Engineer: The target is the ArnR1-like winged helix-turn-helix domain-containing protein from Bacillales, and the binder is a nanobody.
Target sequence: MRFIYSILREINEKSLPTAKDYGYKQREFENLIFTLEKEGYVERVLRIDTFFSLKPARLTQKGHELLESLRYFDESYPGKKGLINWLKVEKEESSYAEDIEDY
Starting nanobody sequence: QVQLVESGGGLVQPGGSLRLSCVDSRSLSYVLAMNWYRQAPGKERELVAALAHNGATDYADSVKGRFTISRDNAKNTVYLQMRDLKPEDTAVYYCNLERVFPSLGNPWGQGTQVTVSS

Co-folded model of the target and the binder:
């Protein structure tokens, strides 16, 4: 969920996030953005031949609602330069509802 | 297709405990909610427990205080800890993941049988 929070936040702030900010290959990054647009979270992604731009992009109402549900990441968010390591933390998380224990 | 694999079911006496596991080959990083359902013979599938991406949980009234849902992102695993099991908990248990990208598919697994009998 950390990538989803970050990309929605950065698009909404019009900060023009890049594949390098996340440590992604350009194709992988573009495919994630196109999937967000297909699912209705983002709109107006500019794509002409090999040209790709987030300049005209904005969140839909559905995208705004998803971003708001993810605001619990606000306090830990490092900014663009820290994203690579910040995304790795999610892979190691477990819930605090209850860890599995022997009885 | 991607498959969910449920495990950890079995035969247990009333008052006993079981831990169910649900493993998906895909990361939990894009999961909005993690759900456990159960289906007894001749009955409809019912929601038993849910864990939202923000850590919020919800339980069916019949299992509150006895069942606990949790996750381990490093193992791509969702758990259902069941305690104080009763004969009425006898069912096939299924997990289901609600994803940010539902168009990529959310298939059901085969389930795991839980039988509570003296």
The structures and the shifts in binding discussed here are all a computer model's predictions; nothing has been measured. Counting residues straight along each chain, what does the mutation P102T do in the binder's CDR3 loop?

Analyst: P102T is predicted to leave the stability of the complex about where it was, so the starting design stays the current lead. The binder's P102 packs against the target's E39. T102 instead hydrogen-bonds to E39 through both its backbone and its side chain, and the modelled pose shifts. Threonine's polarity suits an acidic neighbor, but the new bonds probably only make up for the lost packing.

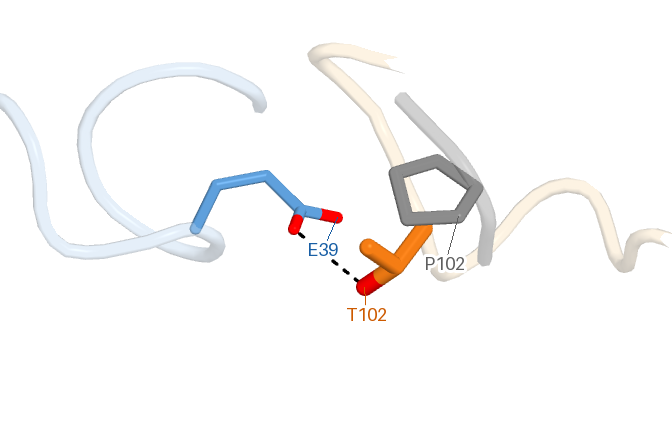
Close-up of P102T beside the target's E39, with the old side chain in gray, the new one in orange and the target's residue in blue. Dashes in these pictures mark polar contacts in a single prediction; the text goes by what most predictions agree on, which may be fewer bonds.

Engineer: Next is a double variant, S29P/F101M. S29 is in CDR1 and F101 is in CDR3. What happens?

Analyst: S29P/F101M is predicted to destabilize the complex severely, and the lead is unchanged. In the lead, the binder's S29 shares a backbone-to-backbone hydrogen bond with the target's M1, while F101 packs on the target's I4, T35, L36 and E39. With both mutations in place, the model finds no placement it trusts, so there are no new contacts to read. Proline stiffens the backbone and methionine has no aromatic ring; either could plausibly be at fault, and the pair can't say which.

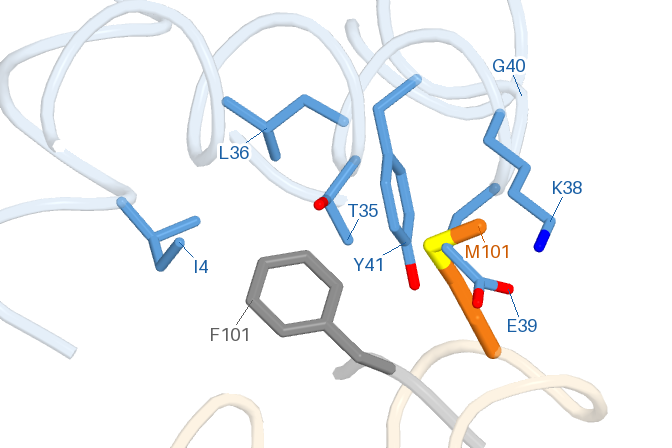
Close-up of F101M, laid onto the earlier design's pose, with the target's I4, T35, L36, K38, E39, G40 and Y41.

Engineer: What about N54K/F101A, which puts a lysine in CDR2 and an alanine in CDR3?

Analyst: N54K/F101A is expected to reduce affinity greatly, so it isn't carried forward. The binder's N54 packs on the target's Y72, and F101 covers I4, T35, L36 and E39. Neither replacement has a dependable modelled position. Alanine is far smaller than phenylalanine and likely leaves much of that surface uncovered, though the lysine's share of the loss is unknown.

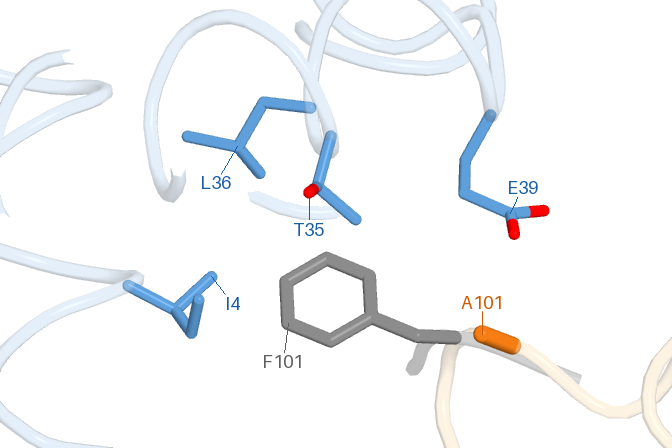
Close-up of F101A, laid onto the earlier design's pose, with the target's I4, T35, L36 and E39.

Engineer: Staying in CDR2, how does H53V fare on its own?

Analyst: H53V is predicted to destabilize the complex by a wide margin, and the lead stands. The binder's H53 packs on the target's M1, S69, L70 and Y72, and it hydrogen-bonds to Y72 through both backbone and side chain. The model can't place V53 with confidence. Valine's side chain can't form hydrogen bonds, which is a likely reason for the loss.

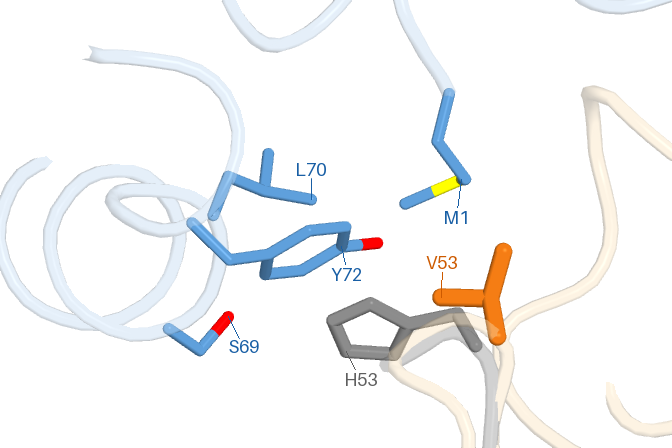
Close-up of H53V, laid onto the earlier design's pose, with the target's M1, S69, L70 and Y72.

Engineer: S103 sits near the end of CDR3. What does S103R do?

Analyst: S103R is expected to reduce affinity, a plain loss rather than a drastic one, and the lead holds. The binder's S103 hydrogen-bonds to the target's E39 through its backbone and its side chain. Arginine's positive charge might seem a good match for acidic E39, yet R103 gets no reliable position. The contacts don't settle why; its much greater size may be the problem.

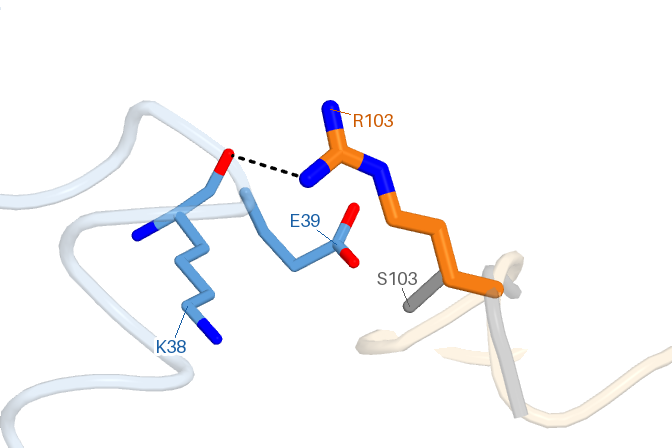
Close-up of S103R with the target's K38 and E39.

Engineer: Now two lysines at once: A52K in CDR2 with P102K in CDR3. What is the prediction?

Analyst: A52K/P102K is predicted to stabilize the complex, and it becomes the current lead. Position 52 has no lasting contact with the target before or after. At position 102, packing on the target's E39 gives way to a hydrogen bond from the binder's backbone to E39. T102 makes that backbone bond too without any gain, so lysine's positive charge near an acidic residue may be what helps. The two lysines arrive together, so the credit can't be divided.

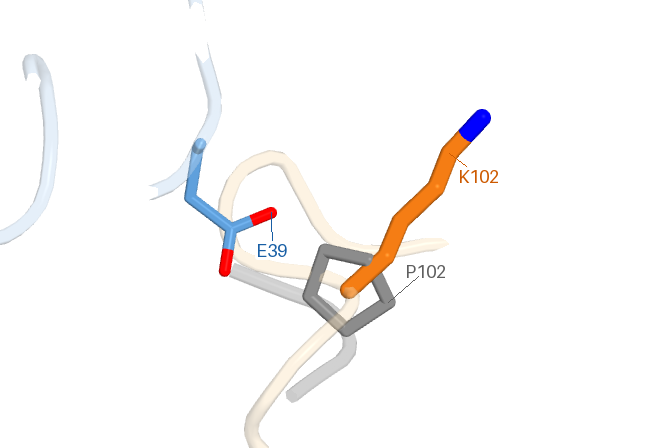
Close-up of P102K with the target's E39.

Engineer: With both lysines in the lead, what does V31W in CDR1 do?

Analyst: V31W is expected to leave affinity essentially unchanged, so the lead stays put. Both V31 and W31 only graze the target's M1. The pose moves a little: the binder's Y30 now packs on M1 and H53 hydrogen-bonds to S69, while N73 loses its backbone bond to E93 and its packing there. Those gains and losses may roughly cancel.

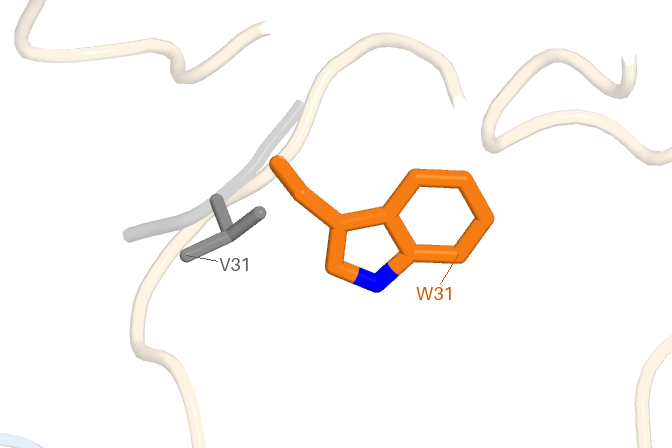
Close-up of V31W, where no target residue is close enough to be drawn.

Engineer: The next variant is L32W/V100L, one mutation in CDR1 and one in CDR3. How does it compare?

Analyst: L32W/V100L is expected to enhance affinity, and it is the new lead. The binder's L32 makes only slight contact with the target's M1 and L66, whereas W32 packs on both. V100 packs on M1 and Y41 with a backbone hydrogen bond to Y41; L100 gives up that bond but packs on M1, I4, Y41 and L66. Elsewhere, R71 gains a backbone bond to S95 and H53 loses its packing on L70. Larger nonpolar side chains probably suit this greasy patch, but the two effects aren't separated.

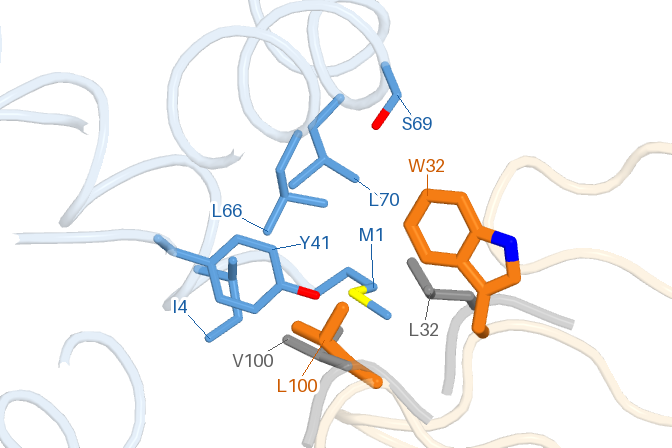
Close-up of L32W and V100L with the target's M1, I4, Y41, L66, S69 and L70.

Engineer: Starting from that lead, what about S29H/L100Y?

Analyst: S29H/L100Y is predicted to destabilize the complex heavily, and the lead remains. At stake are the backbone bond between the binder's S29 and the target's M1, and L100's packing on M1, I4, Y41 and L66. The model commits to no position for either new residue. Tyrosine brings a polar hydroxyl to a mostly nonpolar patch, which may hurt, but histidine could equally be responsible.

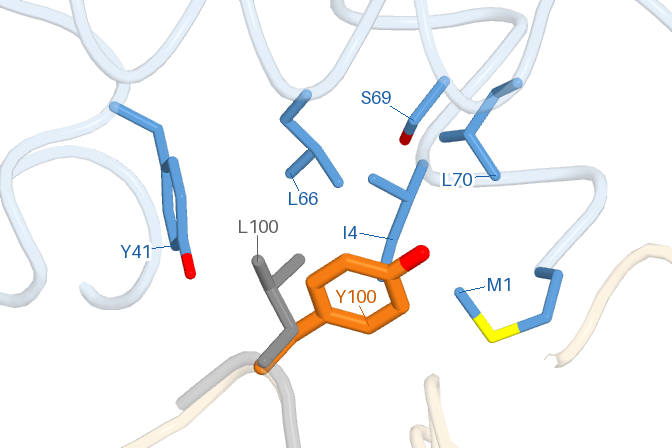
Close-up of L100Y with the target's M1, I4, Y41, L66, S69 and L70.

Engineer: And Y30K, a single mutation in CDR1?

Analyst: Y30K is expected to reduce affinity drastically; the lead is kept. The binder's Y30 packs on the target's I4, while K30 makes only glancing contact with M1 and L32. S29 picks up some packing on E90, evidently not enough to compensate. A charged side chain has little to gain among these nonpolar neighbors, the likely reason for the drop.

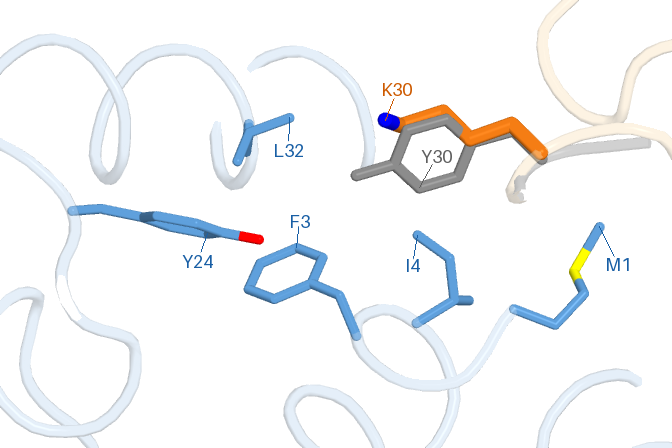
Close-up of Y30K with the target's M1, F3, I4, Y24 and L32.

Engineer: What does S29I do at the neighboring position?

Analyst: S29I is predicted to stabilize the complex and takes over as the current lead. I29 keeps the backbone-to-backbone hydrogen bond with the target's M1 and adds packing on E90 and K91. Isoleucine's extra bulk probably accounts for the added contact. As a single mutation, it earns the gain by itself.

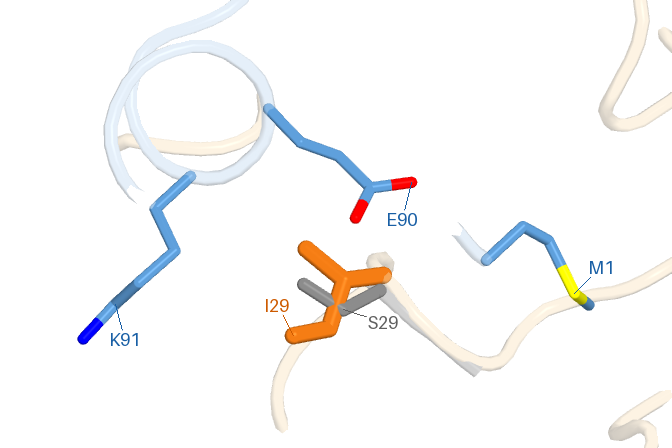
Close-up of S29I with the target's M1, E90 and K91.

Engineer: Back in CDR3, what does F101G do to this lead?

Analyst: F101G is predicted to destabilize the complex severely, so the lead doesn't change. F101's packing on the target's I4, T35, L36 and E39 disappears, and G101 merely brushes E39 and Y41. The binder's Y30 also swaps packing on L32 for packing on F3. Glycine has no side chain to cover the surface, and here that loss stands alone, with no second mutation to blur it.

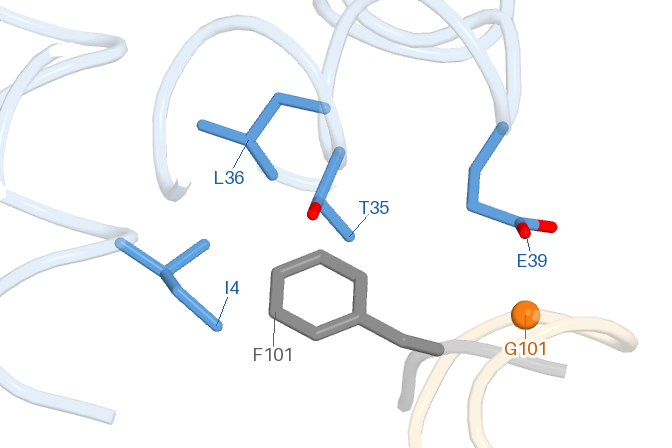
Close-up of F101G with the target's I4, T35, L36 and E39.

Engineer: Does F101L/S103G behave any differently?

Analyst: F101L/S103G is expected to reduce affinity clearly, though less than F101G does, and it isn't adopted. L101 packs only on the target's T35. G103 loses both of S103's hydrogen bonds to E39 and keeps only faint contact there, while Y30 stops packing on L32. Leucine is nonpolar but lacks phenylalanine's ring, and glycine can't supply a side-chain bond; both may contribute.

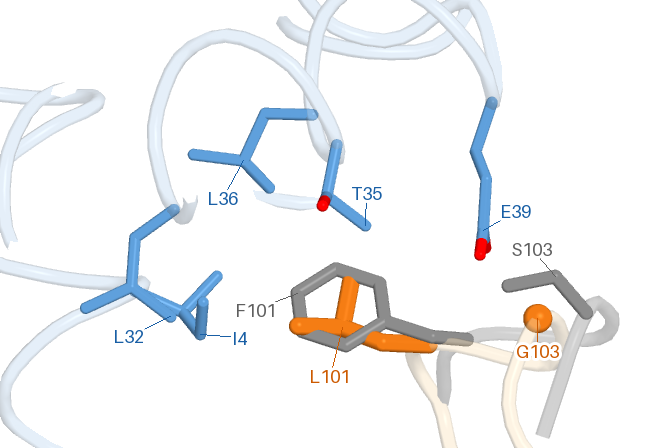
Close-up of F101L and S103G with the target's I4, L32, T35, L36 and E39.

Engineer: Now two CDR1 mutations together, I29V/Y30G. What is the outcome?

Analyst: I29V/Y30G is predicted to destabilize the complex, plainly but not drastically, and the lead stays. V29 keeps everything I29 has: the backbone bond to the target's M1 and the packing on E90 and K91. G30, however, hardly meets M1 and loses Y30's packing on I4 and L32. The missing aromatic side chain is the likelier cause, though the pair doesn't prove it.

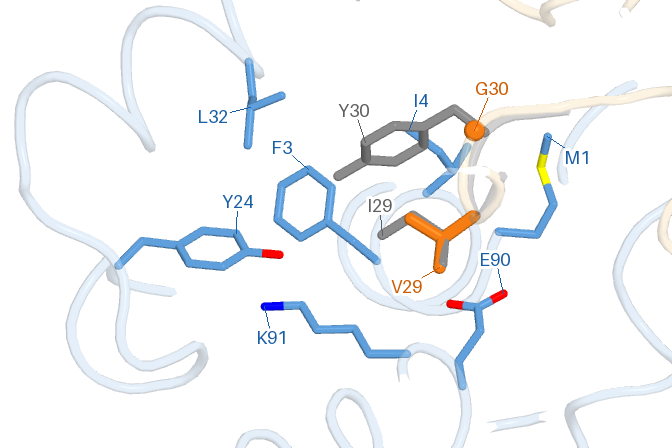
Close-up of I29V and Y30G with the target's M1, F3, I4, Y24, L32, E90 and K91.

Engineer: How about I29F/K102N, spanning CDR1 and CDR3?

Analyst: I29F/K102N is expected to reduce affinity sharply, leaving the lead in place. F29 still packs on the target's E90 and K91 but loses the backbone bond to M1. N102 keeps its backbone bond to E39 but no longer carries lysine's positive charge. The binder's A74 also loses its backbone bond to K91, while F101 gains packing on Y41. Phenylalanine's bulk may disturb the CDR1 contacts, but the asparagine's part is unresolved.

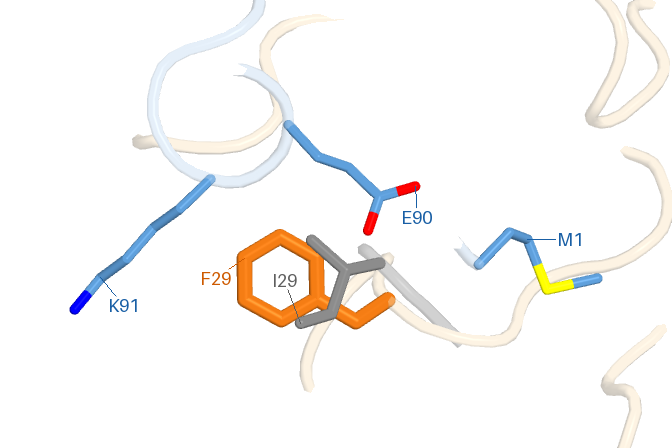
Close-up of I29F with the target's M1, E90 and K91.

Engineer: What if position 29 takes a tryptophan alone, as I29W?

Analyst: I29W is predicted to destabilize the complex strongly, and the lead survives. W29 loses the backbone bond to the target's M1 and only skims E90 and K91. Y30 gains packing on F3, and the binder's R83 forms a salt bridge with E98, but neither rescues the variant. Tryptophan is probably too large for this position.

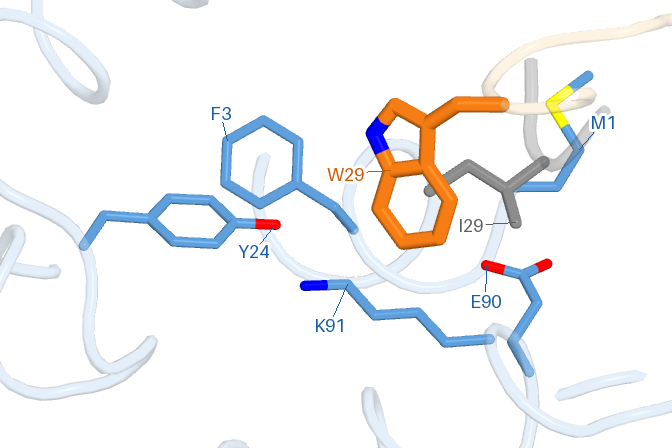
Close-up of I29W with the target's M1, F3, Y24, E90 and K91.

Engineer: And F101Q, with a polar side chain in CDR3?

Analyst: F101Q is expected to reduce affinity very substantially, so F101 stays in the lead. Its packing on the target's I4, T35, L36 and E39 has no counterpart, because the model can't settle where Q101 goes. Glutamine's polar side chain is likely a poor match for the nonpolar part of that surface.

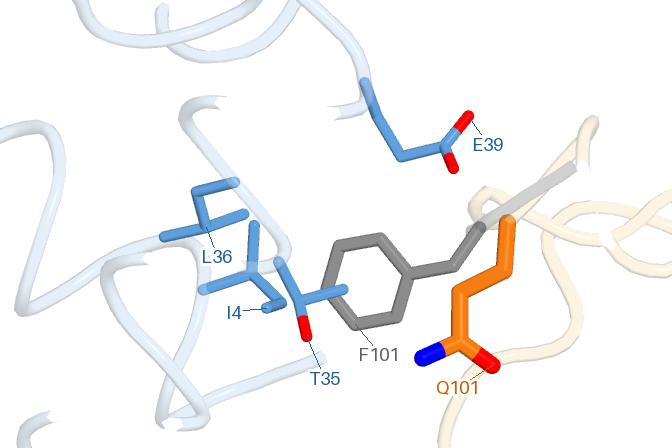
Close-up of F101Q with the target's I4, T35, L36 and E39.

Engineer: What does Y30S/L100R do?

Analyst: Y30S/L100R is predicted to destabilize the complex profoundly, and the lead is untouched. The lead's Y30 packs on the target's I4 and L32, and its L100 packs on M1, I4, Y41 and L66. Neither new residue has a position the model supports. Small, polar serine and charged arginine both seem ill suited to greasy surroundings, and their effects can't be told apart.

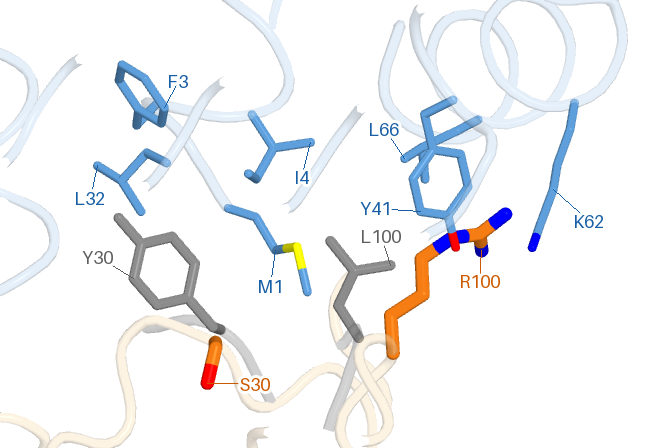
Close-up of Y30S and L100R, laid onto the earlier design's pose, with the target's M1, F3, I4, L32, Y41, K62 and L66.

Engineer: And K102H/S103R, side by side in CDR3?

Analyst: K102H/S103R is expected to reduce affinity, a plain loss, and the lead is retained. H102 loses the backbone bond to the target's E39 and barely reaches it. R103 does form a salt bridge with E39, but it also packs on K38, which carries the same charge, and I29 loses its packing on K91. Repulsion between R103 and K38 may offset the salt bridge.

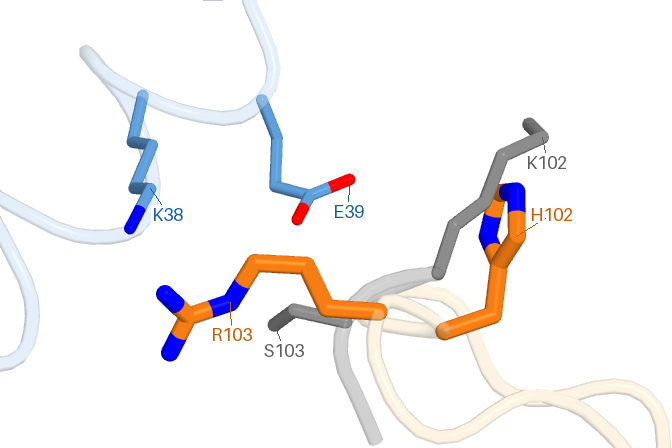
Close-up of K102H and S103R with the target's K38 and E39.

Engineer: Which design is best overall, then?

Analyst: It is the lead that S29I produces, which also carries L32W, A52K, V100L and P102K. It is predicted to be far more stable in complex than the starting design.
Final nanobody sequence: QVQLVESGGGLVQPGGSLRLSCVDSRSLIYVWAMNWYRQAPGKERELVAALKHNGATDYADSVKGRFTISRDNAKNTVYLQMRDLKPEDTAVYYCNLERLFKSLGNPWGQGTQVTVSS

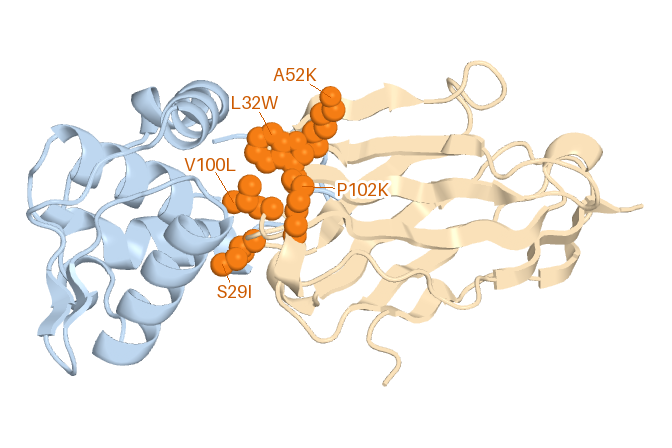
The whole final complex, with the target in pale blue, the binder in pale orange and the side chains that differ from the start shown as orange spheres.

Engineer: What does this target want from a binder?

Analyst: Above all, the predictions favor nonpolar and aromatic side chains over the target's M1, I4, L32, T35, L36 and L66. Phenylalanine at binder position 101 is the clearest case: glycine and glutamine each lose heavily alone, and methionine, alanine and leucine lose within pairs. Tyrosine is favored at 30, where lysine alone fails badly. Tryptophan at 32 and leucine at 100 come in together, so their shares stay open, and the pairs that put tyrosine or arginine at 100 do far worse.

At 29, a mid-sized nonpolar residue that keeps the backbone bond to M1 looks best. Isoleucine beats serine, while tryptophan is too much. At 53, histidine's bonds to Y72 appear worth keeping, since valine fails alone.

Near E39, the predictions favor small, polar serine at 103; arginine loses there both alone and in a pair. Lysine at 102 is a reasonable choice, though its benefit is never separated from that of lysine at 52. Position 31 seems to matter little, at least for tryptophan. The binder's framework residues R71, N73 and A74 hold the stretch from E90 to S95 in the model, but no variant changes them, so their importance is untested.